# A minibinder on the strands and helix of an Amphi-Trp domain

The surface covered by this binder comprised exposed strand edges and a hydrophobic patch beside a helix, on an Amphi-Trp domain-containing protein from Nitrospinota. The binder paired its own strands with those edges and laid its helix across the patch. Every structure and effect described here was computed, and none was measured.

Target sequence: MSKQSVSLKGEMEVGRVVTHLQEIIKGLKEGTICIQQGTDLVTLKPSNNLEFELEASLKGNKEKLCIELGWKQEVEKEEPDQDFKITCTEPDAIEEPVVAE

Starting binder: SYFSLRVRLDDDDDARRRRLADDANGNGRWARIFITIEMERNADGRLSERELRERRILRRGIRELISVIRDLNRRALQ

This is the structural model for those sequences.
């Protein structure tokens, strides 16, 4: 599986378009976007270094908006039973500033 | 209205990598999301009240998308 791709296109009401946008936004916030069409599934893991491009145009009576979002995604090595990963950053060790309560 | 969403997860950075397997970038892939939204106005260019409302909702969604992207990128800087 060196390459994965899914596409959805067609006429639909703007409400459904917005719903798709909101689902993408939710996935960006949660760090995972899963898109499935039929049996095709692509799972994306957005990074914190996102490239973004937006272009809007109006030609005659056609309004068009094109959005491109991109990032470099780490290819996770299968979590192998023999490939133990020892993290040096403990979740409790903390490095985060203290929060004053 | 016409909507096209295409997502892709390809080998890192493209053509140059196909010749050089040893990598300088590690083992990454390039992920892309392409969204195209196309809407038409009525034949005389006017928009009904419903169409105007729909465009406002769409615009708000796009602004939220941009805001989230900026927030994610800013968090990486801490």
């Amino acid at each position: 599986m060196s390459k994965q791709s899914v596409s959805l296109k067609g006429e639909m009401e703007v409400g459904r378009v917005v719903t798709h946008l909101q689902e993408i936004i939710k996935g960006l916030k949660e760090g995972t976007i899963c898109i499935q069409q039929g049996t095709d599934l692509v799972t994306l893991k957005p990074s914190n270094n996102l490239e973004f491009e937006l272009e809007a145009s109006l030609k005659g009576n056609k309004e068009k908006l094109c959005i491109e979002l991109g990032w470099k995604q780490e290819v996770e090595k299968e979590e192998p039973d023999q490939d133990f990963k020892i993290t040096c950053t403990e979740p409790d060790a903390i490095e985060e500033p203290v929060v004053a309560e | 209205s016409y909507f096209s969403l295409r997502v892709r997860l390809d080998d890192d950075d493209d053509a140059r990598r196909r010749r050089l397997a040893d990598d300088a970038n590690g083992n990454g892939r390039w992920a892309r999301i392409f969204i195209t939204i196309e809407m038409e106005r009525n034949a005389d260019g006017r928009l009904s009240e419903r169409e105007l409302r729909e465009r406002r909702i769409l615009r708000r969604g796009i602004r939220e998308l941009i805001s989230v992207i900026r927030d994610l990128n800013r968090r990486a800087l801490q």

Each variant was built on the best design so far, called the template. Changes came in groups, so individual contributions could only be inferred. Residues belong to the binder unless marked as the target's.

## The first strand and the helix

Against the starting design, Ser4 to Pro, Asp11 to Ala and Ile62 to Val were predicted to make a better binder. The first strand slid along the target, with Leu5 and Val7 taking over backbone pairing to target Met12 and Gly10. Position 11, previously almost out of contact, now paired with target Val6 and rested on target Ile35, a greasy setting that probably suited alanine better than a charge. Nearby, Pro4 met target Glu11, while helix position 62 exchanged target Leu21 and Leu65 for Leu54. This variant became the template.

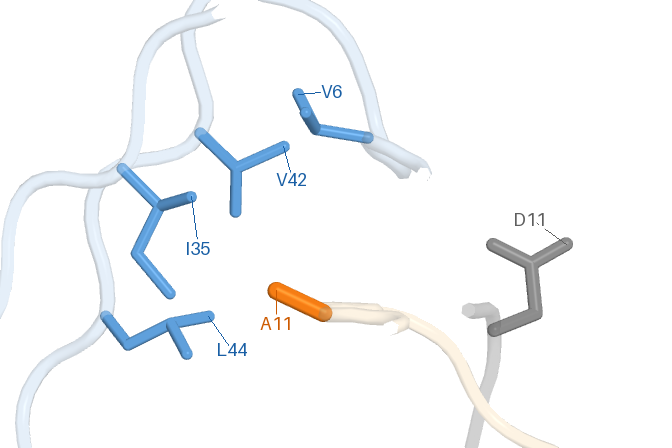
Asp11 to Ala near target Val6, Ile35, Val42 and Leu44, with the old binder overlaid on the new pose; in close-ups, old side chains are gray, new ones orange and target residues blue. In every panel, a dashed line is a polar contact in that particular model; a bond that most other predictions lack is treated as absent in the text.

With Phe3 to Gln, Arg32 to Lys and Ile57 to Ser, predicted affinity decreased. Lys32, on the second strand, gained a salt bridge to target Glu68, and loop position 3 still had no steady partner. The likely cost lay in the helix, where small, polar serine gave up isoleucine's contact with target Val14.

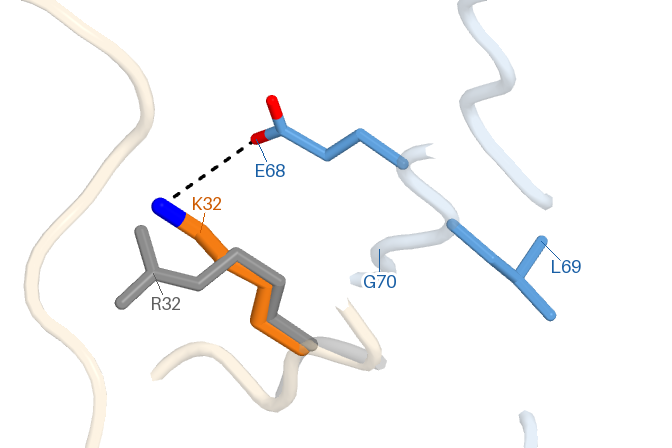
Arg32 to Lys beside target Glu68, Leu69 and Gly70.

Leu5 to His, Asp12 to Ser and Leu58 to Gln had essentially no predicted effect, and the template stayed. His5 preserved the backbone bond to target Met12 and the contact with target Val14. Ser12 added a hydrogen bond to the backbone of target Gln4, perhaps offsetting the packing against target Leu65 that helix position 58 largely lost.

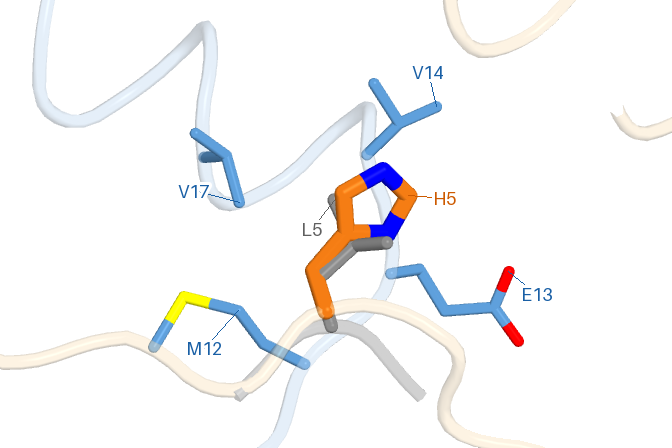
Leu5 to His beside target Met12, Glu13, Val14 and Val17.

With Leu58 to Tyr and Leu65 to His present, the binder's hold was expected to loosen greatly. These helix positions left target Leu65 and Ile25, respectively, for target Val14 and for target Val18 and Gln22. Neighboring contacts also disappeared, suggesting that the rings fitted poorly where leucines had nested.

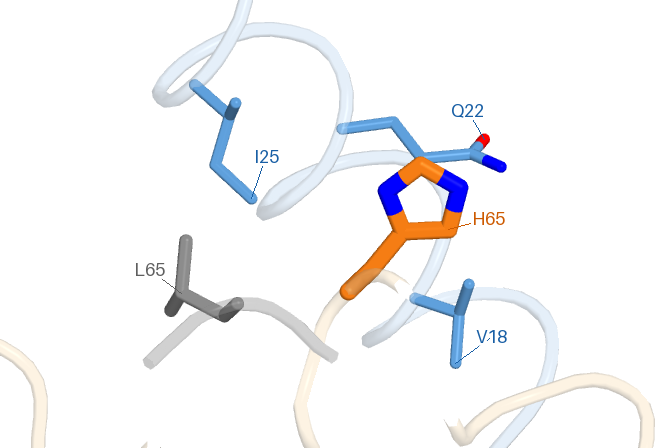
Leu65 to His near target Val18, Gln22 and Ile25, with the old binder overlaid on the new pose.

Phe3 to Leu, Leu5 to Gln and Val68 to Ala were predicted to leave a poorer binder. Position 3 remained unengaged, and Gln5 kept leucine's contacts while adding a hydrogen bond to the backbone of target Val14. The shorter Ala68 still touched target Ile25 but no longer reached target Lys29, plausibly leaving the helix less well seated.

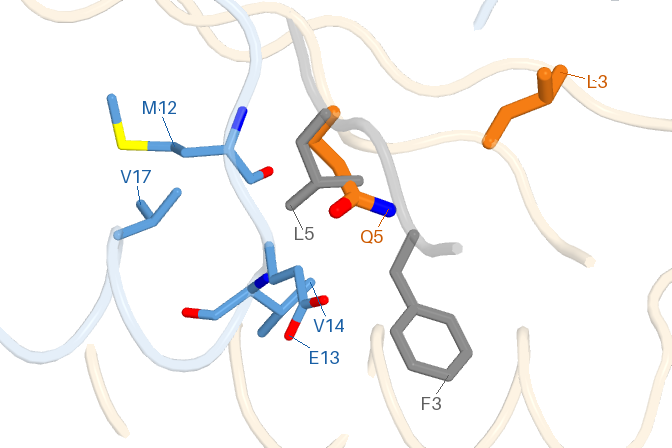
Leu5 to Gln and Phe3 to Leu, with target Met12, Glu13, Val14 and Val17.

## The loop between the strands and its neighbors

For Asp14 to Asn with Arg32 to Tyr, predicted affinity increased. Asp14 had only grazed target Gln4, whereas Asn14 lay against it and hydrogen-bonded to it through its backbone. Tyr32 gave up most of arginine's contact with target Glu68, but Asp12 gained a hydrogen bond to target Gln4 and Arg18 a salt bridge to target Glu51. The benefit may therefore have come from a better-settled loop. Both changes entered the template.

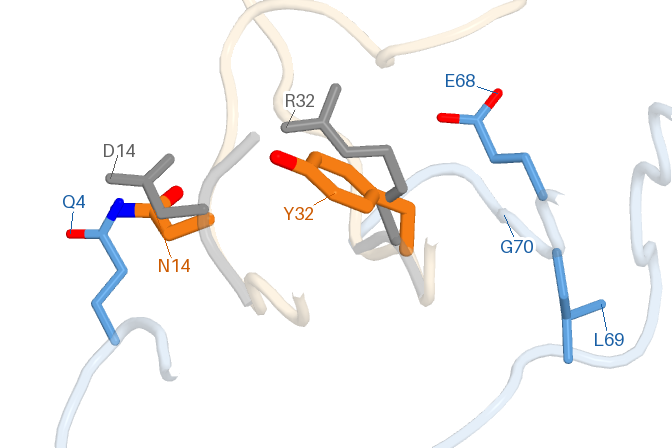
Arg32 to Tyr and Asp14 to Asn, with target Gln4, Glu68, Leu69 and Gly70.

Arg8 to Gln, Ala11 to Pro and Ala15 to Lys were predicted to be strongly unfavorable. Position 8 stayed marginal, and Lys15 found a salt bridge to target Glu53. However, the pose shifted and position 11 lost its pairing with target Val6. Proline lacks the backbone NH used in strand pairing, making it the likeliest cause.

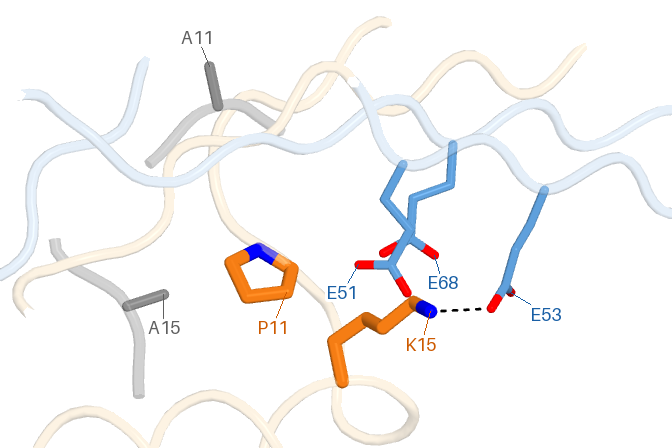
Ala11 to Pro and Ala15 to Lys, with target Glu51, Glu53 and Glu68 and the old binder overlaid on the new pose.

Given Leu20 to Asn, Ala31 to Tyr and Glu54 to Lys, the modelled hold loosened sharply. Tyr31 kept its contacts with target Trp71 and Gln73, and Lys54 still touched target Val14. Leu20, however, had spread across target Glu53, Glu55, Cys66 and Glu68. Polar asparagine held none of them, probably removing an anchor of the loop.

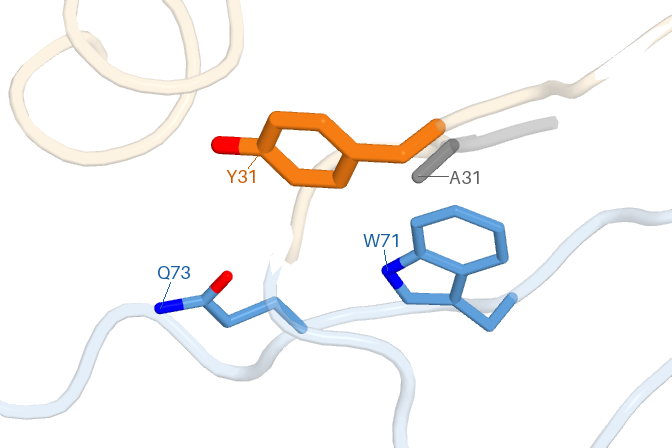
Ala31 to Tyr beside target Trp71 and Gln73.

Val7 to Ile, Glu40 to Gln and Leu58 to Lys were predicted to leave a far poorer binder, for which no reliable pose emerged. In the template these positions had touched target Met12, Lys62 and Leu65, respectively. Lysine may have been unwelcome against target Leu65, but without a dependable structure the cause remained open.

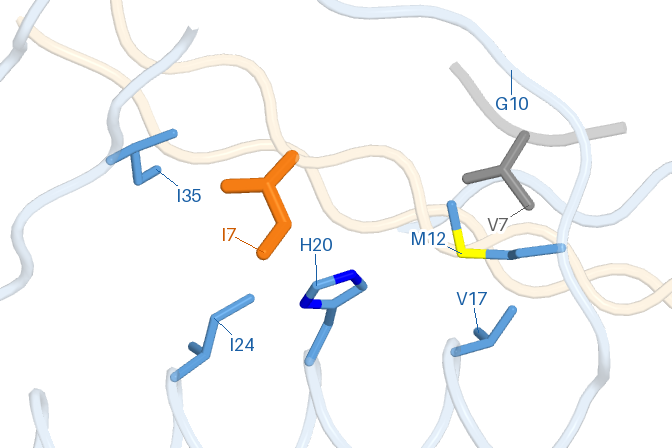
Val7 to Ile, overlaid on the template's pose, with target Gly10, Met12, Val17, His20, Ile24 and Ile35.

With Arg18 to Asn, Asn25 to His and Val68 to Lys, computed affinity fell. Short, neutral Asn18 lost the salt bridges to target Glu51 and Glu68, and His25 left target Lys72. Lys68 kept target Ile25 but traded target Lys29 for Leu28. The lost charge pairing offered the simplest explanation.

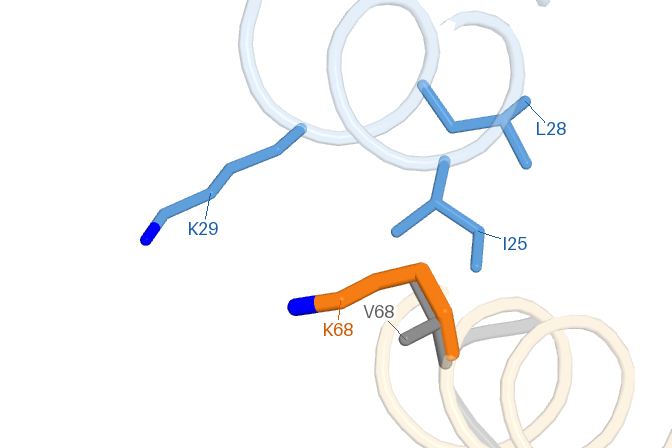
Val68 to Lys beside target Ile25, Leu28 and Lys29.

Tyr2 to Lys, Asp13 to Leu and Ile69 to Leu were unfavorable in the prediction. Leu13 added packing against target Val42 and Leu44, and Leu69 added target Leu28. Yet Lys2 lost tyrosine's contact with target Glu13, and Asp12 and Asn14 lost their hydrogen bonds to target Gln4. The extra hydrophobic contact apparently did not compensate.

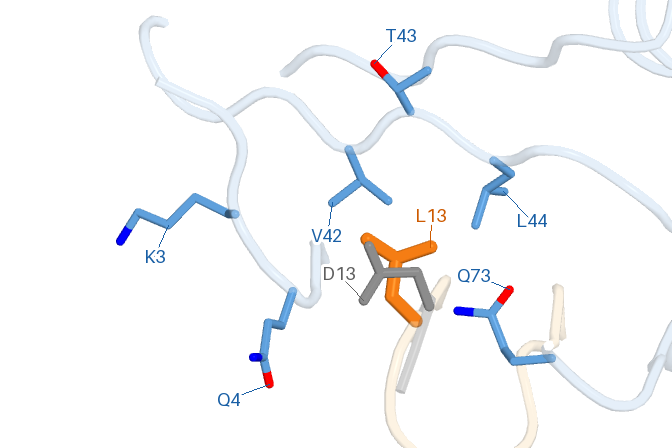
Asp13 to Leu among target Lys3, Gln4, Val42, Thr43, Leu44 and Gln73.

With Arg18 to Lys, Leu20 to Phe and Arg41 to Lys, the hold was expected to loosen. Although still positive, Lys18 lost the salt bridges to target Glu51 and Glu68, and Lys41 lost the one to target Glu63. Arginine's reach and broad charged tip seemed to matter. Phe20 touched target Glu51 and Glu68 but abandoned the rest of leucine's patch.

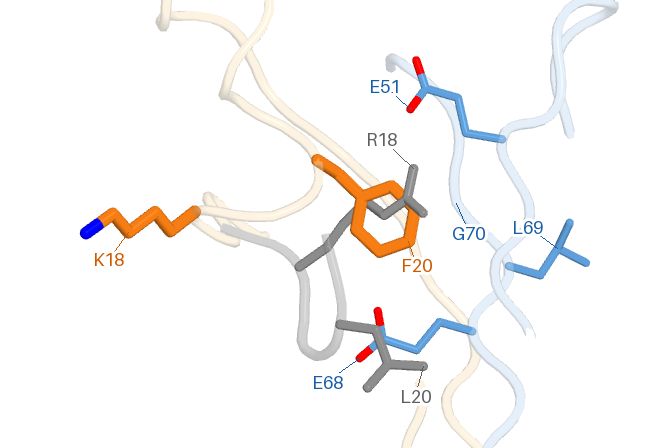
Leu20 to Phe and Arg18 to Lys, with target Glu51, Glu68, Leu69 and Gly70 and the old binder overlaid on the new pose.

## The strand edges and the adjoining patch

Tyr2 to His, Leu9 to Met and Phe34 to Trp were predicted to give a poorer binder. His2 only brushed target Glu13. On the strands, Met9 kept its backbone pairing but exchanged target Ile35 for His20, while Trp34 kept target Glu68 and lost Cys66. The original shapes probably fitted more closely.

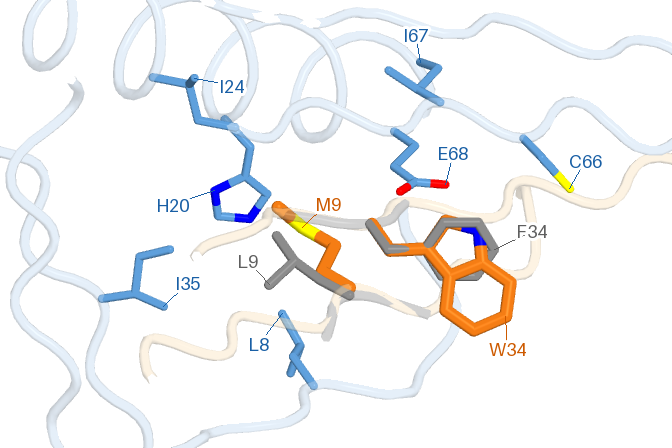
Leu9 to Met and Phe34 to Trp, with target Leu8, His20, Ile24, Ile35, Cys66, Ile67 and Glu68.

For Ala11 to Asp with Asn14 to Asp, predicted affinity dropped steeply. The restored aspartates lost their contacts with target Val6 and Gln4, and backbone pairing also failed at Val7 and Leu9. Added negative charge in an already acidic stretch may have destabilized this strand alignment.

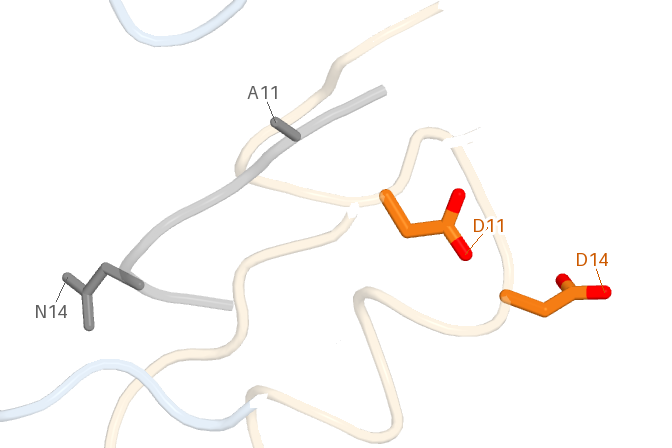
Ala11 to Asp and Asn14 to Asp, with the old binder overlaid on the new pose and no target residue near enough to draw.

Ala21 to Glu and Leu65 to Gln were computed to be highly unfavorable. Position 21 lost its backbone hydrogen bond to target Glu68, possibly through charge repulsion. Gln65 kept target Ile25 but exchanged target Phe52 for Leu21, placing a polar amide in a hydrophobic patch.

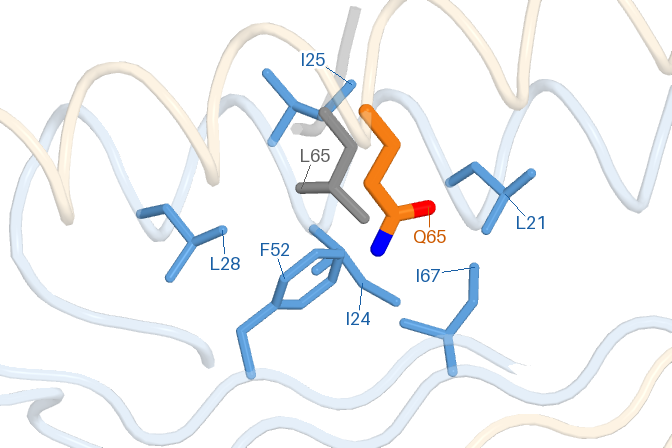
Leu65 to Gln among target Leu21, Ile24, Ile25, Leu28, Phe52 and Ile67.

With Pro4 to Phe and Ala31 to Phe, the predicted hold weakened. Phe31 retained alanine's contacts and added target Leu44. Phe4 moved toward target Lys9 and Gly10, however, and Phe3 replaced Leu5 as the partner of target Met12. Proline may have helped to fix the strand's alignment.

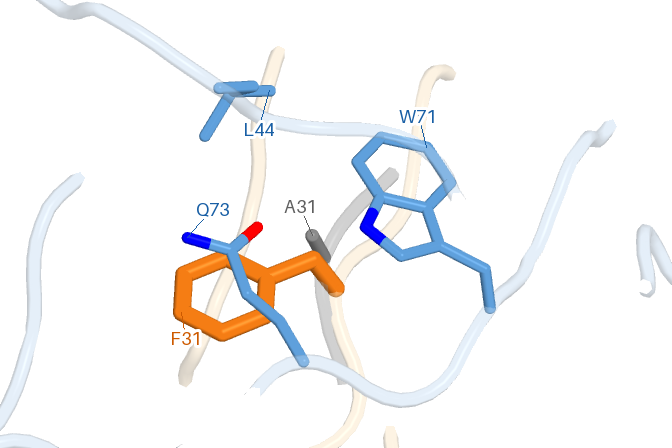
Ala31 to Phe beside target Leu44, Trp71 and Gln73.

Against the template, Ala11 to Asn and Asp12 to Ser were predicted to leave a much poorer binder. The pose shifted, and these positions lost their contacts with target Gln4, Ser5 and Val6. Since Ser12 had been tolerated on an earlier template, asparagine was the stronger suspect: like aspartate and proline, it is poorly suited to a strand.

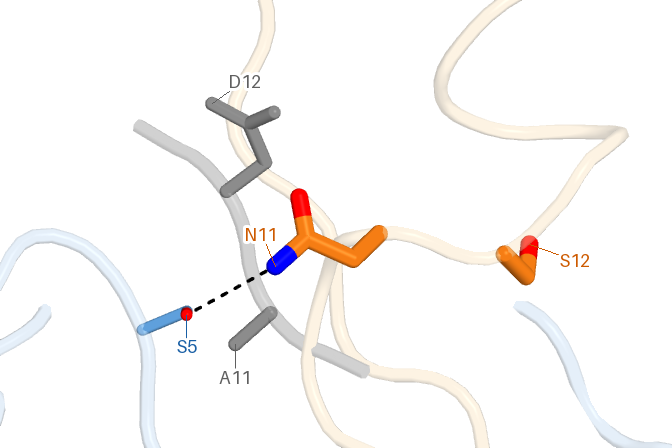
Ala11 to Asn and Asp12 to Ser near target Ser5, with the old binder overlaid on the new pose.

## What the target favored

The best design carried Ser4 to Pro, Asp11 to Ala, Asp14 to Asn, Arg32 to Tyr and Ile62 to Val. It was predicted to bind far better than the starting design, with a confidently modelled interface.

Its sequence: SYFPLRVRLDADDNARRRRLADDANGNGRWAYIFITIEMERNADGRLSERELRERRILRRGVRELISVIRDLNRRALQ

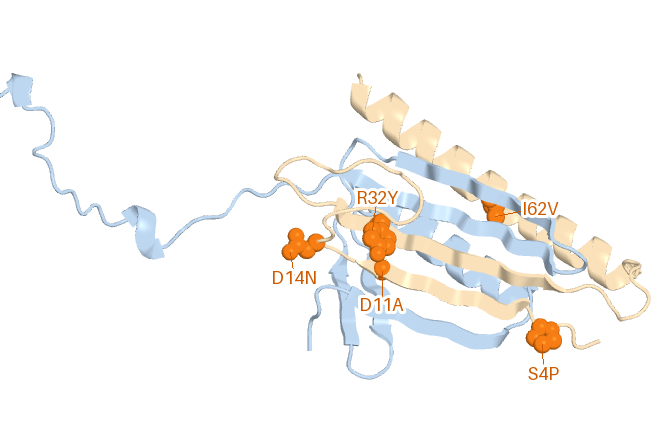
The final complex, with the target pale blue, the binder pale orange and side chains differing from the start shown as orange spheres.

The predictions favored backbone pairing along both target edges, from Gln4 to Met12 and from Asn61 to Gln73. On the first edge they favored Pro4, a small nonpolar Ala11 opposite target Val6, and neutral Asn14 beside target Gln4. Around target Glu51 and Glu68, they favored Arg18 with Leu20 and Ala21 alongside, and Arg41 supplied another salt bridge to target Glu63. On the helix, they favored aliphatic side chains at 57, 65, 68 and 69, covering target Val14, Ile25, Leu50 and Phe52.

With the caution that no change was tested alone, the predictions argued against proline, aspartate or asparagine at 11, polar residues at 20 and 65, tyrosine or lysine at 58, and lysine in place of the bridging arginines. Extra contacts did not help in variants that also disturbed the strand pairing or the loop.